A helical minibinder and its target, edit by edit

The starting design is a minibinder of 70 residues whose two helices lie against a largely helical surface of the target, a reverse transcriptase zinc-binding domain-containing protein (possibly just one domain of it). All structures and binding changes here are computational predictions, not measurements.

Target sequence: MYPKMSPICWKCKKKEGTYYHMWWSCPEARKYWLKIKEWLQGITNEQLELEPELFQLGIFKKKYVKSTKYLLLYILTAARIAFAQCWKQPSIPSEKLIIQKVMSCAEMDTLTLSLKDKEASIFYKVWEQWYNWIERR

Starting binder sequence: SAKEERRRLVREIKRRKREFVANVKRLARLKRKAKAGDKKAARQIPAAKRAVKRSMRRLIRAMRRYVRNL

Predicted starting complex, target first:
């Protein structure tokens, strides 16, 4: 006899696990996205607002220097991938997992640059902030 | 210590990144000159492409080494 799956959120165990709840309004999801916001602010020295449009959809309400915008998009994408990997788990992604996913994005960007005539100076500027933060961390 | 080793690995990534970026820039410059008719630049493109590929592999290997040491 197999147990039925609960309609209750896997992380907070208190509310129905709708997509909006699971991705955003759940207290555990909010804890995660607050950590990501704090990391991004430390990496880029930009003030960010905890907005679902930015964190889930990559929609910017503010103008950023191109290199900063690219890095924000890369890290937010990595953070979403890590969160999705932990979807049915009670825990949010570990710092190690998040860093692993960001490094995967950096590897892909490296491959892209080697295959296309993209300006290498923007690649250097984008990832410099990340590696400087990782080093001092 | 593990923290010291991770810092060493990040410095290696930075070094390999500088080498890779330099190679990409050189290849781009050679392509521009070759398009403008510089035959000497055109002859250097195959070696420059190989240098980009080699430095790319070294950078990716350094990145993976760091990840293994998290």
């Amino acid at each position: 006899m197999y147990p039925k799956m609960s309609p209750i959120c896997w992380k907070c165990k208190k509310k129905e696990g709708t997509y909006y709840h699971m991705w955003w309004s759940c207290p555990e999801a909010r804890k995660y996205w607050l950590k990501i916001k704090e990391w991004l602010q430390g990496i880029t020295n930009e003030q960010l607002e905890l907005e679902p449009e930015l964190f889930q959809l990559g929609i910017f309400k503010k103008k950023y220097v191109k290199s900063t915008k690219y890095l924000l998009l890369y890290i937010l994408t990595a953070a979403r991938i890590a969160f999705a990997q932990c979807w049915k788990q009670p825990s949010i992604p570990s710092e190690k997992l998040i860093i692993q996913k960001v490094m995967s994005c950096a590897e892909m960007d490296t491959l892209t640059l080697s295959l296309k005539d993209k300006e290498a100076s923007i690649f250097y500027k984008v990832w410099e902030q990340w590696y400087n933060w990782i080093e001092r961390r | 210590s593990a923290k010291e080793e991770r810092r060493r690995l990040v410095r290696e990534i930075k070094r390999r990144k500088r080498e890779f970026v330099a190679n990409v820039k050189r290849l781009a410059r050679l392509k521009r000159k070759a398009k403008a008719g510089d035959k000497k630049a055109a002859r250097q493109i195959p070696a420059a492409k190989r240098a980009v590929k080699r430095s790319m592999r070294r950078l990716i290997r350094a990145m993976r080494r760091y990840v293994r040491n998290l």

The binder's first helix runs along the target from E135 and I134, past Y131 and Y124, to A120 and L113. Its second helix returns over the target's L111, E107 and M103, and the chain ends beside I99 and K96. Throughout, residues numbered up to 70 are the binder's, and higher numbers are the target's. Each mutant is made from the best design so far, the incumbent, and compared with it.

The first mutant carries K31M, replacing a first-helix lysine that forms a salt bridge with the target's D117. Its predicted binding outperforms that of the starting design, so it becomes the incumbent and K31M is carried forward. M31 has no steady partner. Elsewhere, the binder's K17 gains contact with W127 and E128, and K25 gains a hydrogen bond to S121, while V67 leaves Q100. The benefit may therefore be indirect, arising from how the first helix settles.

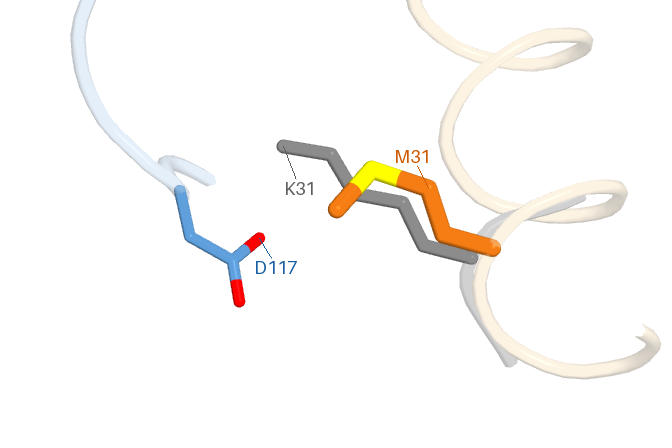
K31M is shown near the target's D117, with the old side chain gray, the new one orange and target residues blue. Throughout, dashed lines are the polar contacts of just the one model drawn; a bond that most other predictions lack is treated as absent in the text.

Next, L70Q changes the binder's terminal leucine, which rests against the target's K96 and I99. The predicted effect on binding, judged against the incumbent, is a large reduction. The mutant cannot be placed reliably on the target, so there are no new contacts to read. A polar amide is plausibly a poor substitute for leucine against isoleucine and the hydrocarbon stem of lysine.

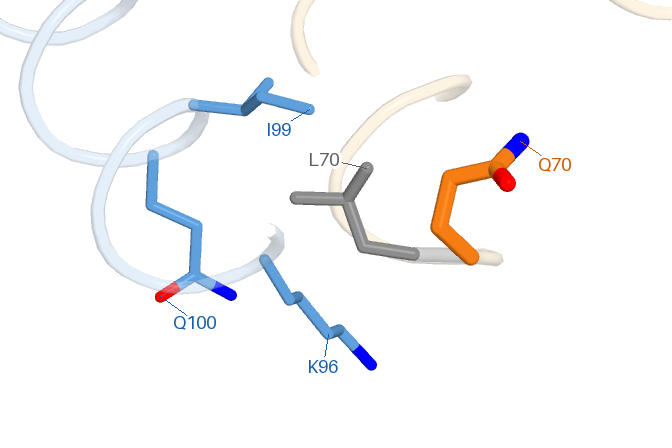
L70Q is shown with the target's K96, I99 and Q100.

Y66M replaces a second-helix tyrosine that lies against the target's M103 and I134. The binder's modelled hold becomes much looser. Methionine reaches the same partners, although the binder's R7 loses its hydrogen bond to the backbone of E135. The contacts explain little of so large a drop; perhaps a flexible chain fills this space less well than a broad, rigid ring.

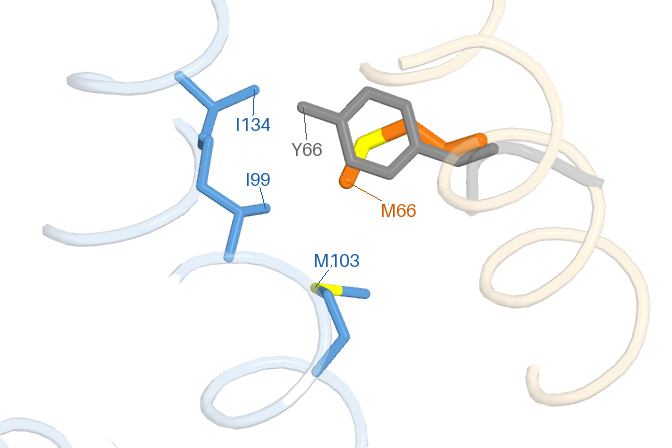
Y66M is shown with the target's I99, M103 and I134.

R7Q and L70E alter opposite ends of the chain. R7, early in the first helix, touches the target's E135 and hydrogen bonds to its backbone, while L70 meets K96 and I99. The binder bearing both is predicted to stick far worse than the incumbent. No dependable binding arrangement emerges. Glutamate might seem a natural partner for K96, but it also puts charge beside the nonpolar I99. Either edit could contribute to the loss.

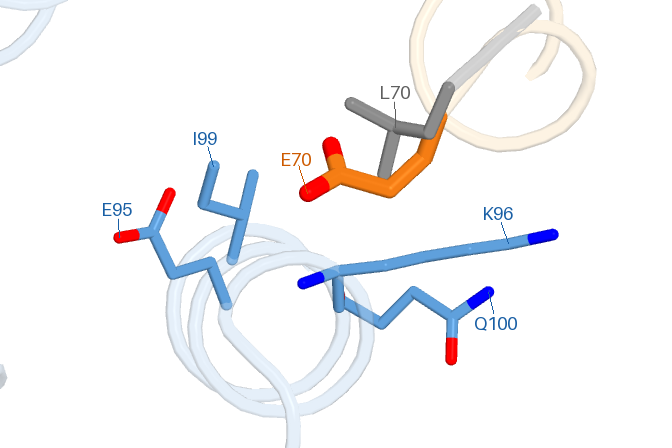
L70E is shown with the target's E95, K96, I99 and Q100, the mutant laid onto the earlier design's pose.

Another mutant combines K17I and Y66V. From the first helix, K17 stretches across the target's F123, Y124, W127 and Y131, hydrogen bonds to the backbone of Y124 and forms a salt bridge with E128; Y66 touches M103 and I134. This mutant is expected to bind less avidly than the incumbent. I17 keeps only Y124 and Y131, and V66 only M103. The binder's R6 picks up I134, but R7 and R11 lose their polar links to E135. Both replacements are shorter and branch near the backbone, so lost reach at either site may be responsible.

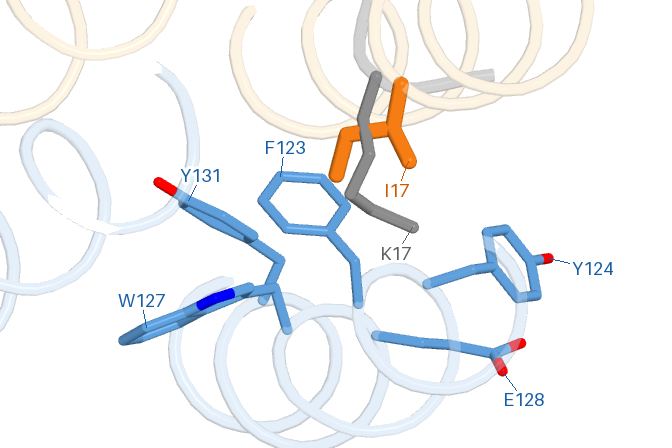
K17I is shown with the target's F123, Y124, W127, E128 and Y131.

K14F changes a first-helix lysine that leans on the target's Y131, hydrogen bonds to N132 and pairs with the charge of E135. In the prediction, this mutant underperforms the incumbent by a wide margin. The ring touches Y131 and N132 but can make neither polar bond, and the binder's K17 loses its salt bridge to E128 too. This spot appears to suit a hydrocarbon stem with a charged tip.

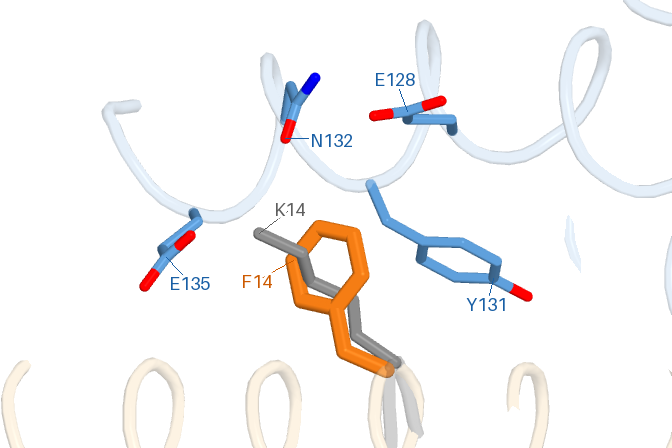
K14F is shown with the target's E128, Y131, N132 and E135.

R11L and L59A make one change in each helix. R11 forms a salt bridge with the target's E135, and L59 sits against T110. Their computed effect on binding, relative to the incumbent, is a reduction. L11 only grazes E135, and A59 has no lasting contact. The missing charge pair and the missing nonpolar bulk are both reasonable causes, and this mutant cannot separate them.

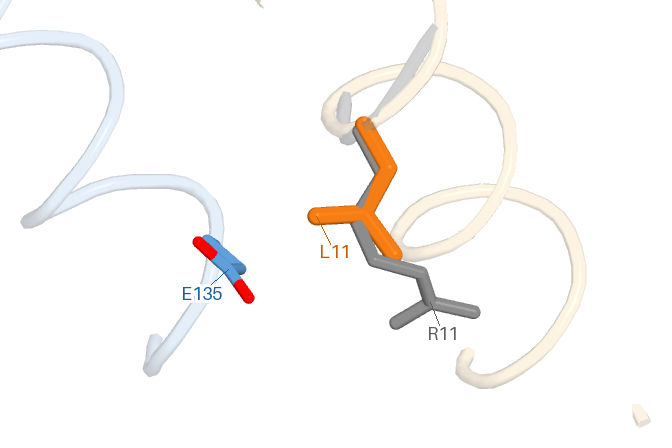
R11L is shown with the target's E135.

R7A comes with I60T. R7 bonds to the target's backbone at E135, while I60, in the second helix, lies against E107 and T110. The predicted hold on the target is far looser. The binder shifts position, A7 has no steady partner, and T60 merely brushes E107. The binder's K14 and K17 also lose contact with Y131 and W127, respectively. Shortening these side chains may remove support that keeps the helices seated.

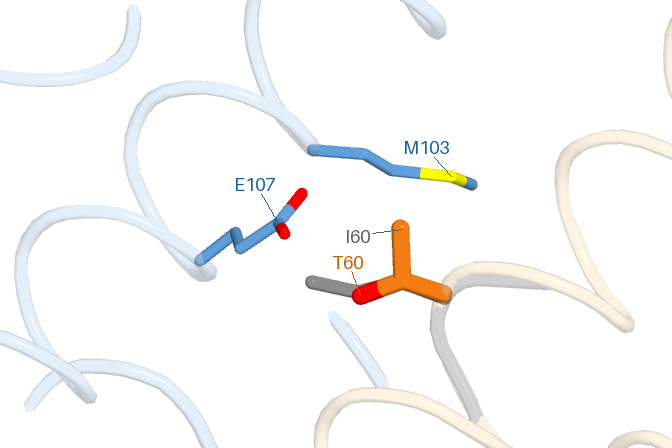
I60T is shown with the target's M103 and E107, the old binder laid onto the new pose.

V52I and L70A enlarge a second-helix valine touching the target's S114 and trim the leucine beside K96 and I99. With these edits, the binder is expected to stick much worse than the incumbent. Its position on the target is too uncertain for contacts to tell us which edit matters.

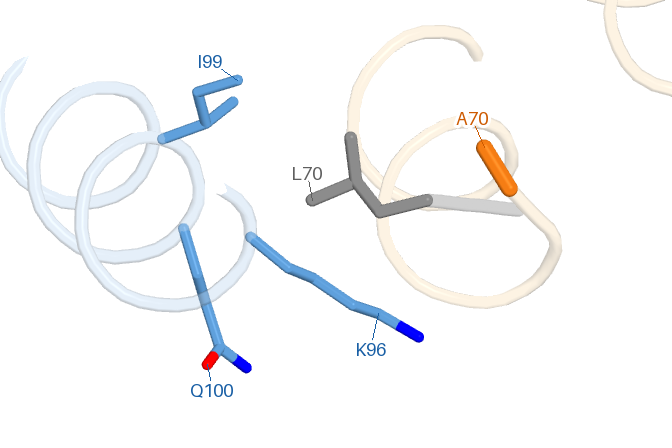
L70A, from the mutant that also carries V52I, is shown with the target's K96, I99 and Q100.

Now L70A is made alone, leaving just a methyl group where leucine meets the target's K96 and I99. This mutant is predicted to bind far less avidly than the incumbent. Again it has no reliable placement, so L70A is enough to cause a large loss without V52I. Since alanine is also nonpolar, the terminal position seems to need size as well as hydrophobic character.

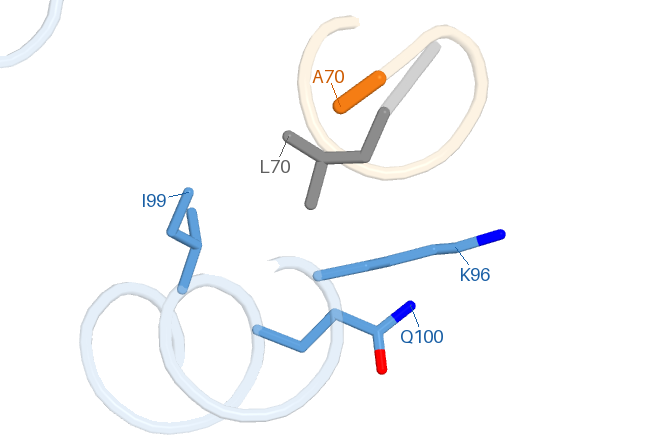
L70A is shown with the target's K96, I99 and Q100, the mutant laid onto the earlier design's pose.

Y66F removes the hydroxyl from the ring that touches the target's M103 and I134. The mutant's computed binding parallels that of the incumbent, and the edit is not kept. F66 retains both partners and adds I99. Taken with the methionine and valine mutants, this suggests that the aromatic ring matters and its hydroxyl is dispensable.

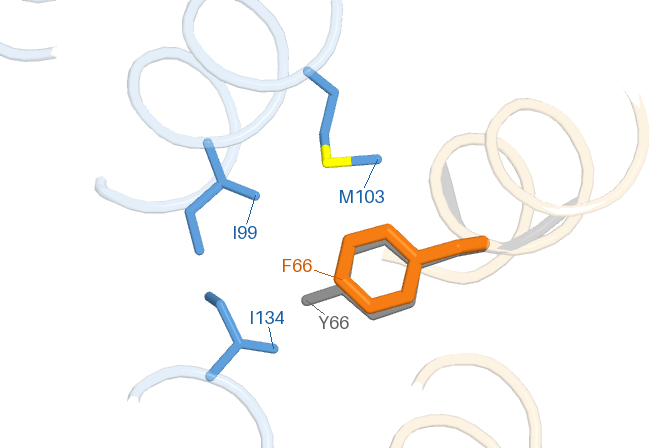
Y66F is shown with the target's I99, M103 and I134.

M56Y puts a ring in place of a second-helix methionine that contacts the target's L111 and S114. Judged against the incumbent, the modelled effect is a reduction in binding. Y56 keeps those partners and adds T110, but the binder's V52 leaves S114, K17 packs less against E128, and K25 loses its hydrogen bond to S121. The bulkier side chain may gain local contact at the expense of fit elsewhere.

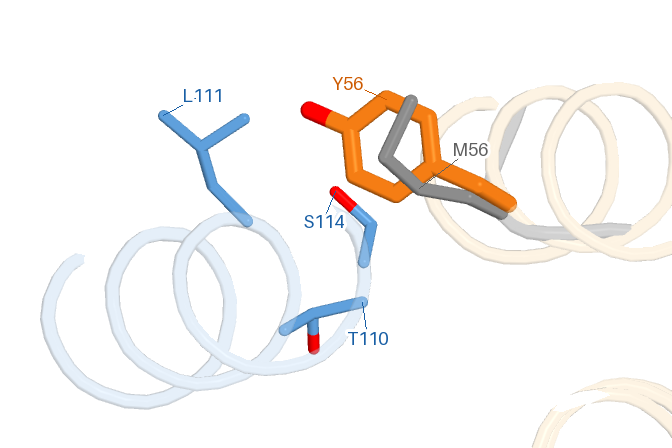
M56Y is shown with the target's T110, L111 and S114.

V24D is paired with L59I. V24, in the first helix, nestles against the target's L113 and A120, and L59 meets T110. The computed grip on the target is much looser. D24 scarcely reaches A120, I59 keeps T110, and the binder's K17 loses W127 and E128. A carboxylate facing a nonpolar patch is the likelier culprit, since taking a charge out of water is costly, but neither edit is tested alone.

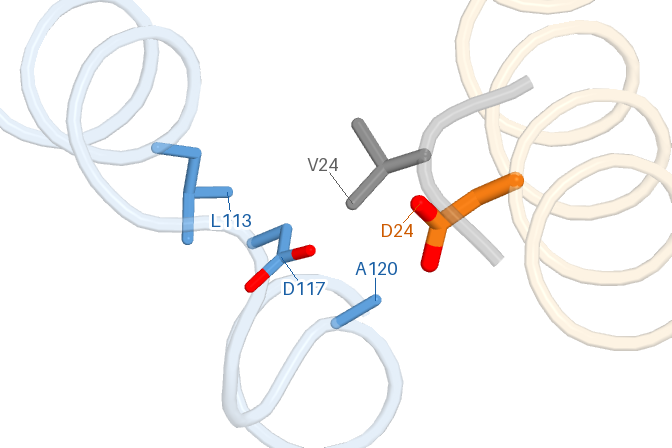
V24D is shown with the target's L113, D117 and A120.

F20V and L70R replace the first-helix ring that spans the target's T110, L113, S114 and F123, and the terminal leucine against K96 and I99. The resulting binder is predicted to stick far worse than the incumbent. It sits differently, with V20 touching Y124 instead, R70 near the like charge of the target's R137, and the polar links from R7 and R11 to E135 gone. Lost packing and charge repulsion could both contribute.

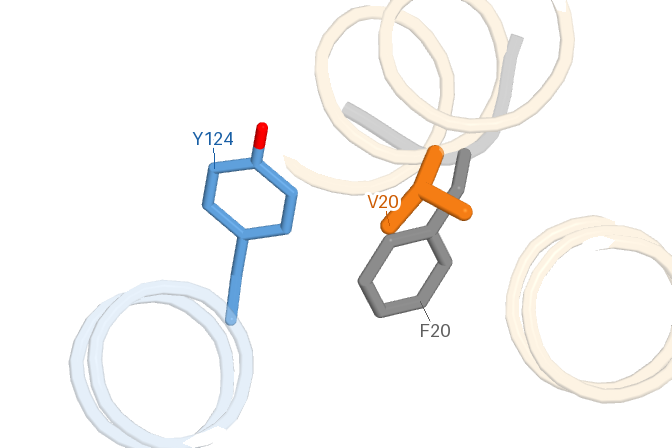
F20V is shown with the target's Y124, the old binder laid onto the new pose.

K17M and L59M place a methionine in each helix. K17 lies among the target's F123, Y124, W127 and Y131, with polar bonds to E128 and the backbone of Y124, while L59 touches T110. This mutant is expected to bind more avidly than the incumbent and takes its place, so both edits are carried forward. M17 gives up the polar bonds but keeps all of lysine's packing partners, and M59 turns to F123. The binder's V24, K25 and A28 gain contact with L115, D117 and K116, respectively, while F20, V52 and M56 leave S114. Long, unbranched, nonpolar chains plausibly mould well to the target's aromatic cluster, though the credit belongs to the pair.

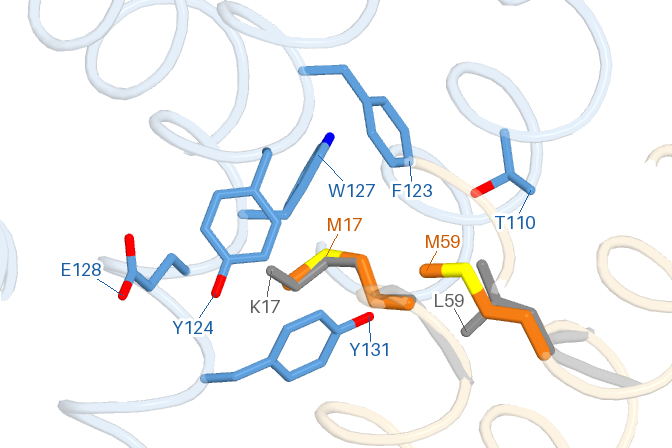
K17M and L59M are shown with the target's T110, F123, Y124, W127, E128 and Y131.

R16A and M63I change a first-helix arginine with no steady target contact and a second-helix methionine lying over the target's M103, A106 and E107. Predicted binding is on a par with the new incumbent's, and neither edit is kept. I63 retains M103 and A106 but loses E107, while the binder's M59 adds T110 and Y131. These small changes may offset one another.

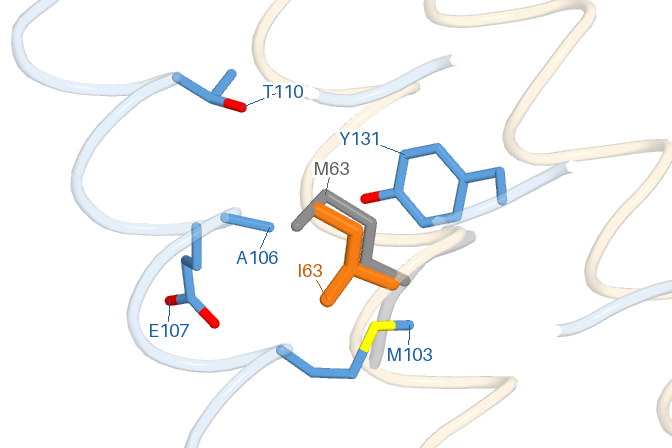
M63I is shown with the target's M103, A106, E107, T110 and Y131.

V67F enlarges a valine late in the second helix that touches the target's M103. Its predicted effect on binding is neutral, and the incumbent stays. F67 contacts Q100 instead of M103, apparently trading one partner for another with no net benefit.

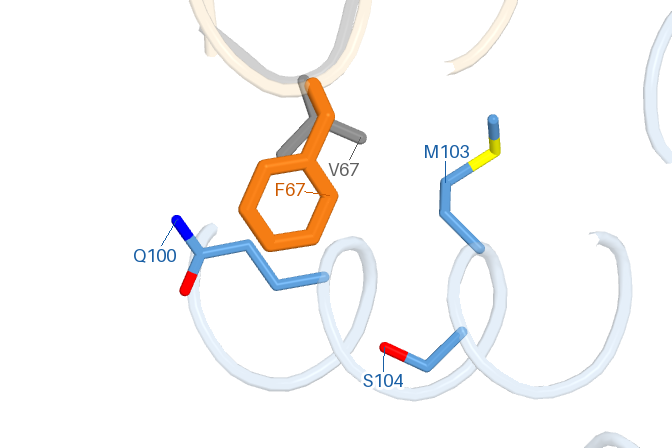
V67F is shown with the target's Q100, M103 and S104.

The best design overall carries K17M, K31M and L59M, and is predicted to bind far better than the starting design.

Final binder sequence: SAKEERRRLVREIKRRMREFVANVKRLARLMRKAKAGDKKAARQIPAAKRAVKRSMRRMIRAMRRYVRNL

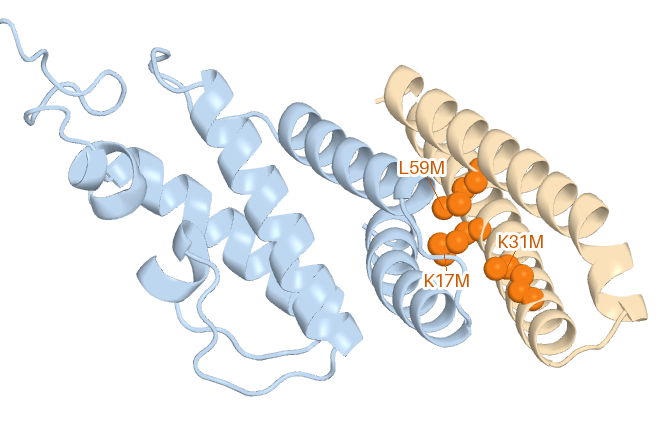
The whole final complex is shown with the target pale blue, the binder pale orange and the side chains changed by K17M, K31M and L59M as orange spheres.

Against this target, the predictions favor a nonpolar centre with enough reach to cover its F123, Y124, W127 and Y131. Methionines at binder positions 17 and 59 serve well together, while F20, V24 and I60 cover the adjoining target surface around T110, L113 and A120. The evidence for all of these positions comes from paired edits. Single edits argue more directly for a full-sized hydrophobic residue, leucine, at 70, an aromatic ring at 66, and methionine over tyrosine at 56. Positions 63 and 67 appear to tolerate other nonpolar shapes.

Near the target's N132 and E135, the predictions favor positively charged hydrogen bond donors, most clearly the binder's K14 and probably R7 and R11. Not every salt bridge is worth keeping, however, since methionine is preferred to lysine at 31. The changes to avoid, by these predictions, are shortening the side chains that cover nonpolar surface, putting polar or charged groups at 70 or probably 24, and adding bulk that disturbs contacts elsewhere in the interface.